# Nanobody variants against a ribonuclease P protein

The target was the ribonuclease P protein component from an Actinomycetota bacterium.

Target sequence: MAGLKKKDAWVKKDILFKAIYSEGSSVAGREIVLKYLFVGGEGRTKAGFSVAKRIGNAVVRNKIKRRLKNIIRAESHRIKKGYALVFICRTAVASRSFPETSAAVTGLLQRAGLLEDHK

Starting nanobody, numbered sequentially along the chain: QVQLVESGGGLVQPGGSLRLSCAASGIIFSLYSPGWYRQAPGKQRELVARSINTGIMLYADSVKGRFTISRDNDKSTVYLQMNSLKPEDTAVYYCNIHRVNKRTNRITESWGQGTQVTVSS

Predicted complex (target, then binder):
Amino acid sequence: MAGLKKKDAWVKKDILFKAIYSEGSSVAGREIVLKYLFVGGEGRTKAGFSVAKRIGNAVVRNKIKRRLKNIIRAESHRIKKGYALVFICRTAVASRSFPETSAAVTGLLQRAGLLEDHK
Amino acid sequence: QVQLVESGGGLVQPGGSLRLSCAASGIIFSLYSPGWYRQAPGKQRELVARSINTGIMLYADSVKGRFTISRDNDKSTVYLQMNSLKPEDTAVYYCNIHRVNKRTNRITESWGQGTQVTVSS
């Protein structure tokens, strides 16, 4: 299976965010809180990112979003299908390196039981 | 034993309307999230609409504004009202229900047999 499609992979609609916040499960780390909701089907899991203004200026926030998208794209082949995810950034994420951010994201996915082991 | 009985499919001209129904038995329906999927020849099955337990409704972009999902918990039934039908809506439509155990993340899911919708002039 190829990775997530750029346009179709990203949660961009307020209604999906509302559904994840109201019905979803949560796992938290120092850098990021992951909320996730099974929406069903054989479709690709979609991911969204919340990077609040208190985390940094626009350059910092865009850098964080780009890192998260790259990490999720790299993991996409082993993320369980049928979910909608939101990664809610905490201020600690701004001081992390790329490898530290990657480990934080992967750890959250693993704790949530969203990673398949067959790859 | 969970059973899902679908009805309401058929042949309709472009611009027409159909209403699909799916009656569930053998479950406490209010605990489940019902939804509709469709599969056209040569394509992957796709989510069309889903009713989240809190009353939030999700729609595929291709059907938003034309299709409406609704549920009647007293009748254990989910509906799909399909208006302004187009030839590209031609597919087998499947009823689906699921429930997530939030303590274990286990997913209980059931599918109907499907009902054909054909939009042709």

All structures and binding effects were computed predictions, and none was measured.

## 1. T104G + N105L + R106E

With T104G + N105L + R106E, predicted binding was far weaker. In CDR3, Asn105 had hydrogen-bonded to target Tyr36 and the Ala112 backbone, which a leucine side chain cannot do, while Thr104 and Arg106 had no steady contacts. The variant could not be placed reliably, leaving the cause uncertain.

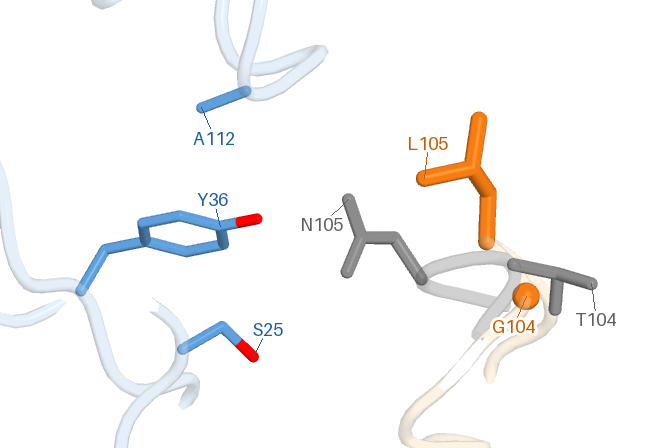
N105L and T104G are overlaid on the parent pose near target Ser25, Tyr36 and Ala112, with old side chains gray, new ones orange and target residues blue. In every panel, a dashed line is a polar contact in that particular model; only those that persist from model to model count as bonds in the text.

## 2. T54D + H98Q + N101D

The T54D + H98Q + N101D variant ranked lower. Thr54 in CDR2 had hydrogen-bonded to target Ser22 and Glu23, and His98 in CDR3 had lain against target Phe38 and Val39. Asn101 had no steady partner. No dependable pose emerged, although repulsion between the new Asp54 and target Glu23 may have contributed.

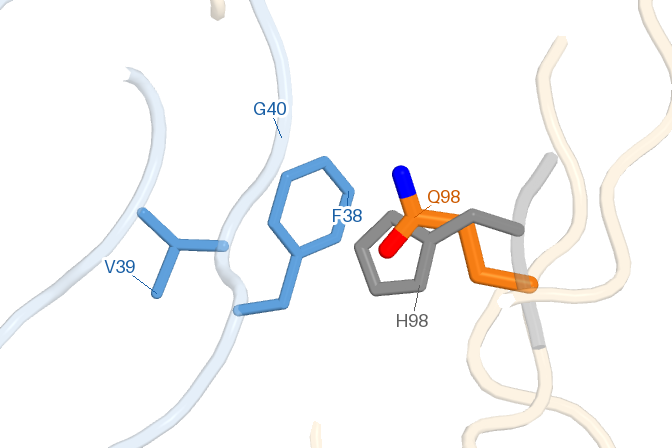
H98Q is shown with target Phe38, Val39 and Gly40.

## 3. M57Y

M57Y was predicted to stabilize the complex and was carried forward. Both methionine and tyrosine at this CDR2 position only grazed target Ile15. Nearby, binder Asn53 gained a hydrogen bond and packing with target Glu23, while Thr54 stopped packing there. The benefit was probably indirect, through an adjustment of the loop.

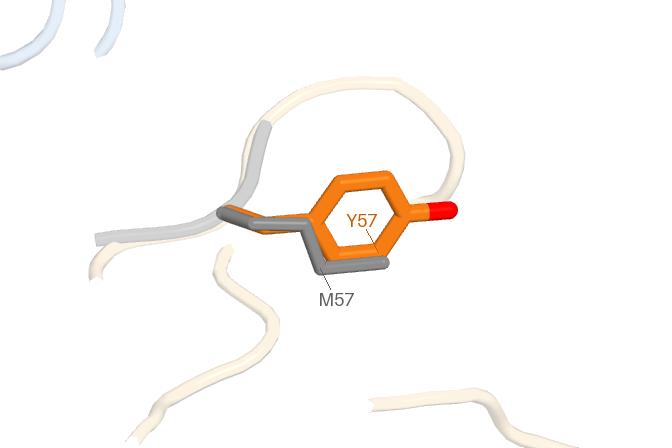
M57Y is shown with no target residue close enough to draw.

## 4. N105L

N105L alone had a strongly negative predicted effect. Asparagine's hydrogen bond to the target Ala112 backbone gave way to a glancing contact with target Tyr36. Binder Tyr37 and Leu58 also lost contacts with target Gly41 and Ile15, respectively. In this loop arrangement, leucine apparently found too little packing to replace the polar anchor.

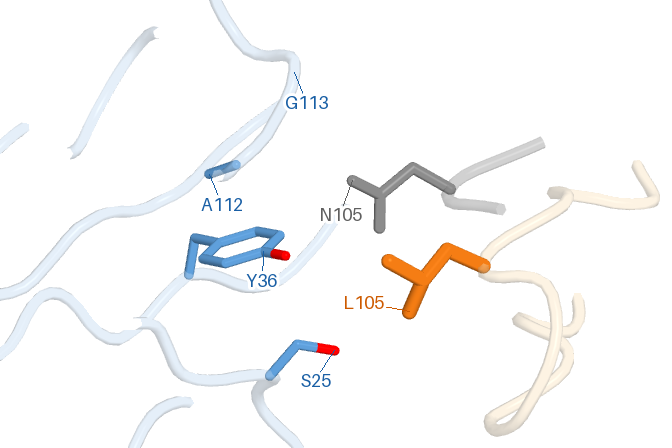
N105L is shown among target Ser25, Tyr36, Ala112 and Gly113.

## 5. I107M + E109Y

I107M + E109Y ranked much lower. In CDR3, Ile107 had rested on target Phe38, and Glu109 had brushed target Gly41. A flexible methionine or bulky tyrosine may have fitted poorly, but no credible pose was available to distinguish these explanations.

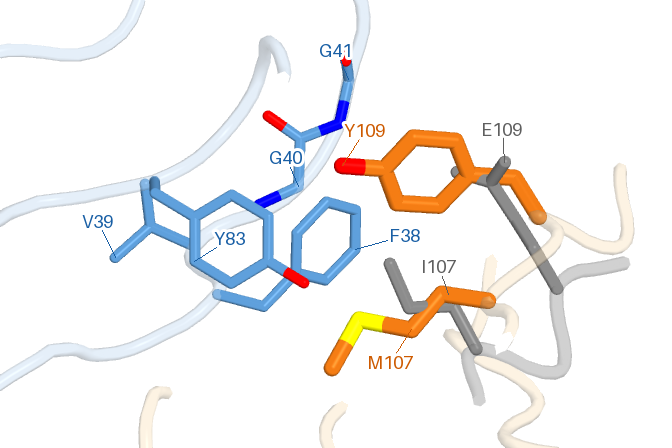
I107M and E109Y are overlaid on the parent pose near target Phe38, Gly41 and Tyr83.

## 6. H98F + R106E

H98F + R106E left predicted binding essentially unchanged and was not kept. Phe98 retained histidine's packing on target Phe38 and Val39 and extended it to Gly40, while binder position 106 still lacked a steady contact. Lost packing of binder Ile52 on target Ala19, and of Asn53 on target Glu23, may have offset the gain.

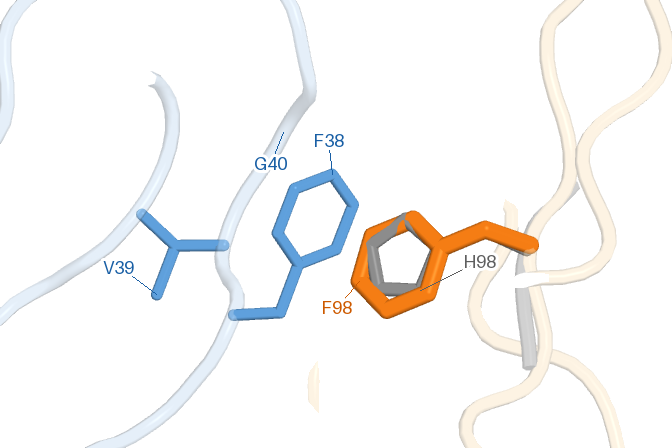
H98F is shown beside target Phe38, Val39 and Gly40.

## 7. I107F

I107F was predicted to destabilize the complex severely. Isoleucine had packed against target Phe38, and the variant had no well-defined pose. Although two aromatic rings can pack favorably, this site apparently suited the smaller, branched side chain.

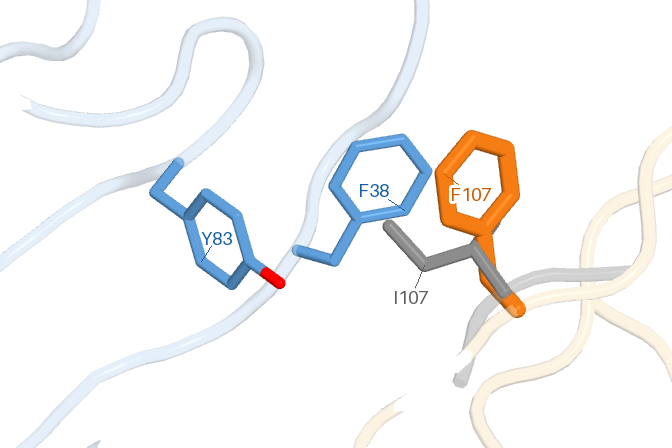
I107F is overlaid on the parent pose near target Phe38 and Tyr83.

## 8. R50K + T104G + R106E

Predicted binding was stronger with R50K + T104G + R106E, which became the parent sequence. The pose shifted. In CDR2, Lys50 lost arginine's hydrogen bond to the target Val39 backbone. In CDR3, however, the Gly104 backbone bonded to target Tyr83, which Glu106 lightly touched. Binder Arg103 gained hydrogen bonds from its backbone to target Ser25 and Tyr36, and also bonded to the target Arg111 backbone. Glycine's flexibility may have let the loop settle, although no mutation was tested separately.

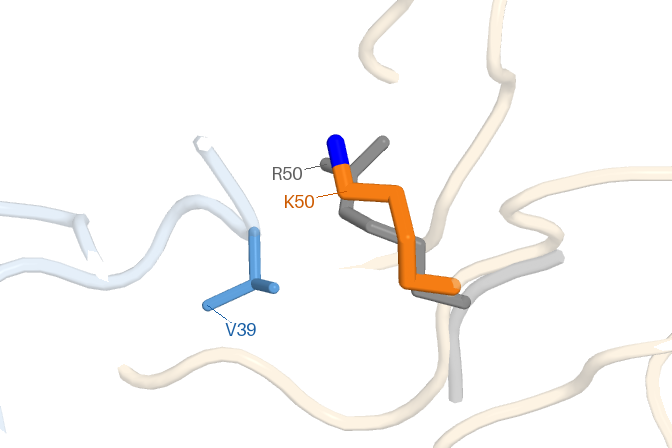
R50K is shown next to target Val39.

## 9. K102N + G104K

K102N + G104K ranked far below the parent sequence. Binder Lys102 had only skimmed target Ser25, whereas the Gly104 backbone had bonded to target Tyr83. The prediction did not settle on a pose. Lysine at 104 may have restricted a turn that glycine allowed.

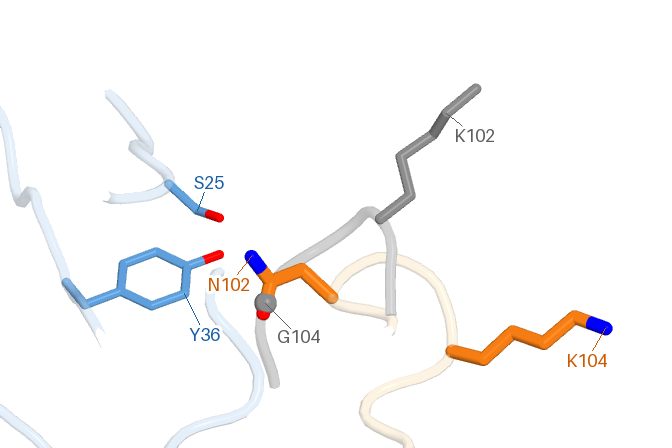
K102N and G104K are overlaid on the parent pose near target Ser25 and Tyr36.

## 10. K50R + H98F

The predicted effect of K50R + H98F was neutral, so the parent sequence stayed. Arg50 restored the hydrogen bond to the target Val39 backbone, and Phe98 reached target Val39 as well as Phe38. The backbone of binder Asn105 bonded to target Tyr83, but binder residues 105, 107 and 109 lost packing, perhaps cancelling these gains.

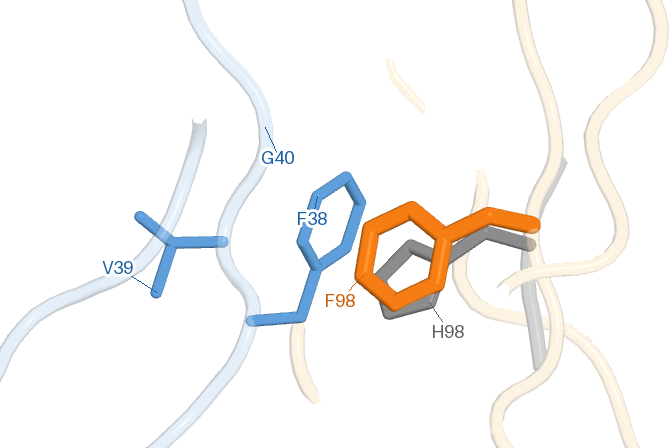
H98F is shown with target Phe38, Val39 and Gly40.

## 11. N53Y + G104A + E109R

N53Y + G104A + E109R made predicted binding much weaker. Binder Asn53 and Gly104 had hydrogen-bonded to target Glu23 and Tyr83, respectively, and Glu109 had packed on target Phe38. Added bulk, a stiffer loop or the charge reversal could each have interfered, and the variant's placement was too uncertain to tell.

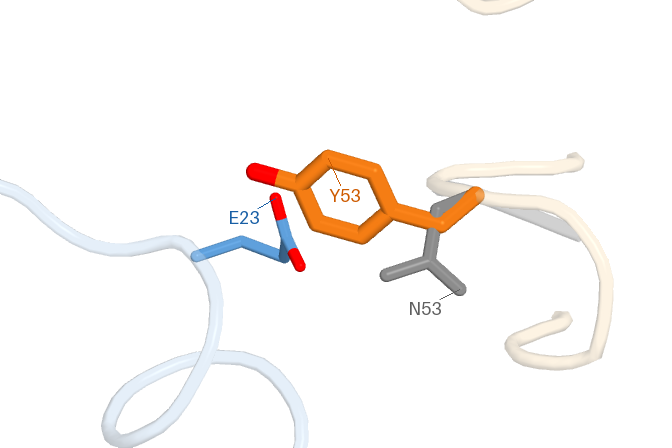
N53Y is overlaid on the parent pose near target Glu23.

## 12. Y59F + N105S + E106G

Y59F + N105S + E106G had a negative predicted effect. Phe59 in CDR2 lost tyrosine's faint contact with target Lys13. Ser105 preserved contacts with target Ala112 and Gly113, but its backbone bond moved from target Lys80 to Tyr83, and binder Gly104 lost its own bond to Tyr83. Gly106 still grazed that ring. The smaller residues may have loosened CDR3.

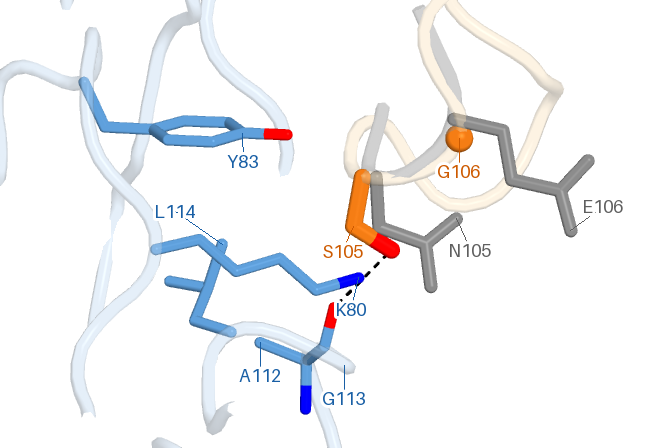
N105S and E106G are shown with target Lys80, Tyr83, Ala112, Gly113 and Leu114.

## 13. K50F + L58Y + R103V

A far lower ranking followed K50F + L58Y + R103V. In CDR2, Leu58 had fitted against target Ile15, Leu16 and Val39, with Lys50 also near Val39. New aromatic rings may have crowded this patch, and valine could not supply Arg103's side-chain bond to the target Arg111 backbone. No reliable pose was found.

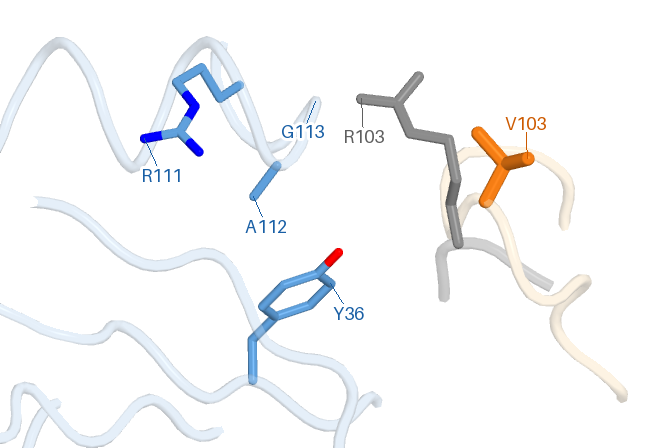
R103V is overlaid on the parent pose near target Tyr36, Arg111, Ala112 and Gly113.

## 14. H98F

On its own, H98F ranked lower. Phenylalanine packed on target Phe38 as histidine had, but the pose moved. Binder Lys50 and Val100 gained packing, while Ile52 and Leu58 lost contact with target Glu23 and Ile15, respectively. The salt bridge from framework Asp61 to target Lys13 also broke, suggesting that the ring was accommodated at a cost elsewhere.

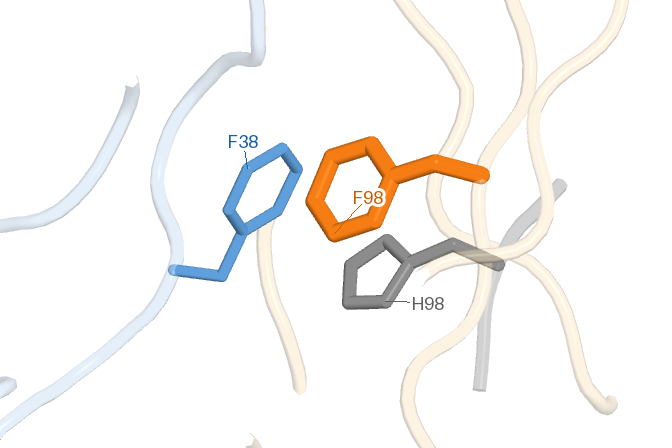
H98F is shown against target Phe38.

## 15. K50R + T54E + H98F

K50R + T54E + H98F was predicted to destabilize the complex greatly, and no trustworthy pose resulted. Since K50R + H98F had been neutral on this parent sequence, T54E was the likely cause. Binder Thr54 had no steady contact here, but glutamate may have placed a negative charge near target Glu23, as proposed for Asp54.

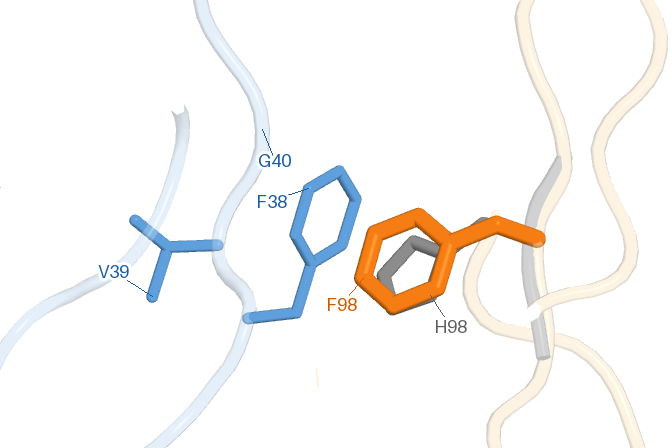
H98F is overlaid on the parent pose near target Phe38, Val39 and Gly40.

## 16. K102H + R103Y + I107S

Predicted binding was far weaker for K102H + R103Y + I107S. Binder Lys102 had made little contact, but Arg103 had anchored CDR3 to target Ser25, Tyr36 and Arg111, and Ile107 had covered target Phe38 and Tyr83. Losing arginine's hydrogen-bond donors or isoleucine's nonpolar surface could explain the result, although the pose was unresolved.

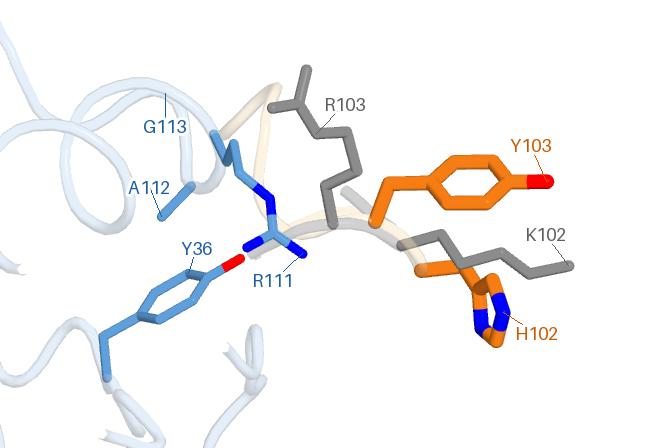
R103Y and K102H are overlaid on the parent pose near target Tyr36, Arg111, Ala112 and Gly113.

## 17. L58F + Y59F + E109S

L58F + Y59F + E109S ranked much lower. Binder Tyr59 had been marginal to the interface, and Glu109 had leaned on target Phe38. As in variant 13, an aromatic ring replaced binder Leu58 and no convincing pose appeared. This hinted at limited room beside target Ile15, Leu16 and Val39, though neither variant isolated that position.

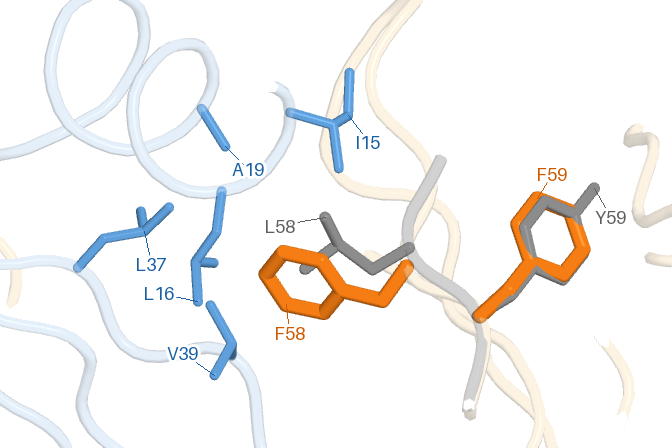
L58F and Y59F are overlaid on the parent pose near target Ile15, Leu16, Ala19, Leu37 and Val39.

## 18. H98F + N105L

H98F + N105L had a positive predicted effect and became the parent sequence. Phe98 spread across target Phe38, Val39 and Gly40. Leu105 traded asparagine's hydrogen bonds for packing on target Tyr83, Gly113 and Leu114, while binder Arg103 took over bonding to the target Ala112 backbone. Each mutation had ranked lower alone, N105L on an earlier parent sequence. The rearranged CDR3 of variant 8 may have given leucine access to this nonpolar surface.

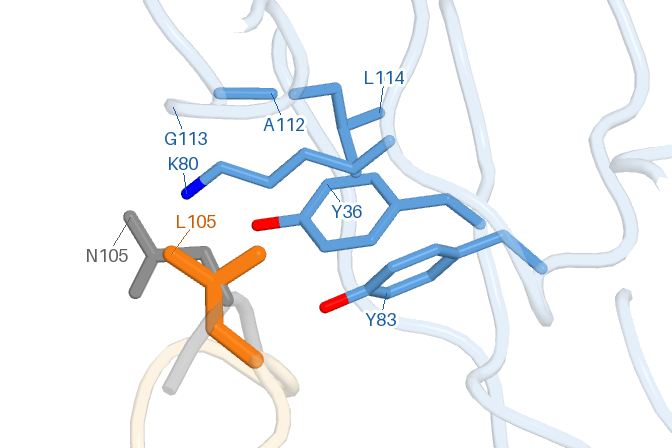
N105L is shown among target Tyr36, Lys80, Tyr83, Ala112, Gly113 and Leu114.

## 19. S33T + K50R

S33T + K50R ranked higher and was retained. Position 33 in CDR1 had no steady target contact with either residue, and Arg50 bonded to the target Val39 backbone just as lysine had. Binder Ile52 moved its packing from target Leu37 to Glu23, while Glu109 and Trp111 lost some packing. These contacts did not clearly explain the gain.

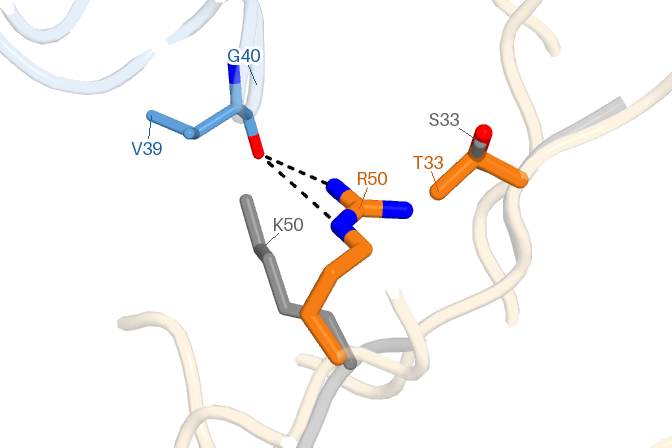
K50R and S33T are shown with target Val39 and Gly40.

## Final design and target preferences

Variant 19 was the best overall and ranked far above the start, with a confidently predicted interface. It carried S33T + M57Y + H98F + T104G + N105L + R106E, with position 50 restored to arginine.

Final sequence: QVQLVESGGGLVQPGGSLRLSCAASGIIFSLYTPGWYRQAPGKQRELVARSINTGIYLYADSVKGRFTISRDNDKSTVYLQMNSLKPEDTAVYYCNIFRVNKRGLEITESWGQGTQVTVSS

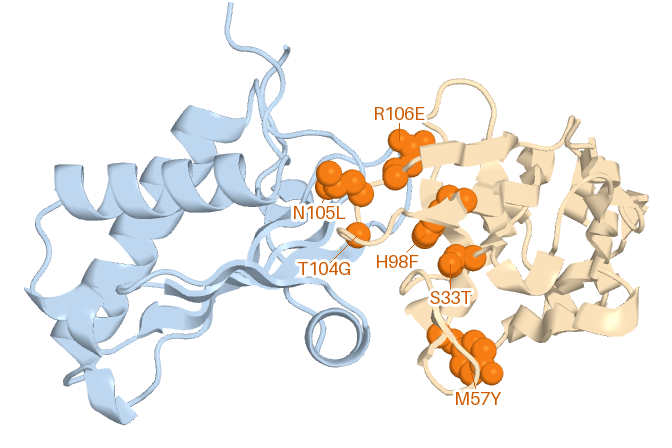
The final complex is shown with the target pale blue, the binder pale orange and side chains that differ from the start as orange spheres.

The predictions favored nonpolar packing framed by polar anchors. Binder Ile56 and Leu58 covered the target helix at Ile15, Leu16 and Ala19, while Phe98 and Val100 covered target Phe38. Leu105 suited target Tyr83, Gly113 and Leu114, but only alongside Phe98 in the loop containing Gly104 and Glu106.

The favored anchors were binder Arg50, bonding to the target Val39 backbone, Arg103, bonding to the target Arg111 and Ala112 backbones, and Asn53, bonding to target Glu23. Framework Arg45 and Asp61 provided complementary charges for target Glu42 and Lys13.

The clearest changes to avoid in the binder were phenylalanine at 107 and either H98F or N105L in isolation. Combined mutations also argued, less directly, against acidic residues at 54, aromatic rings at 58, and replacing Arg103 or Gly104.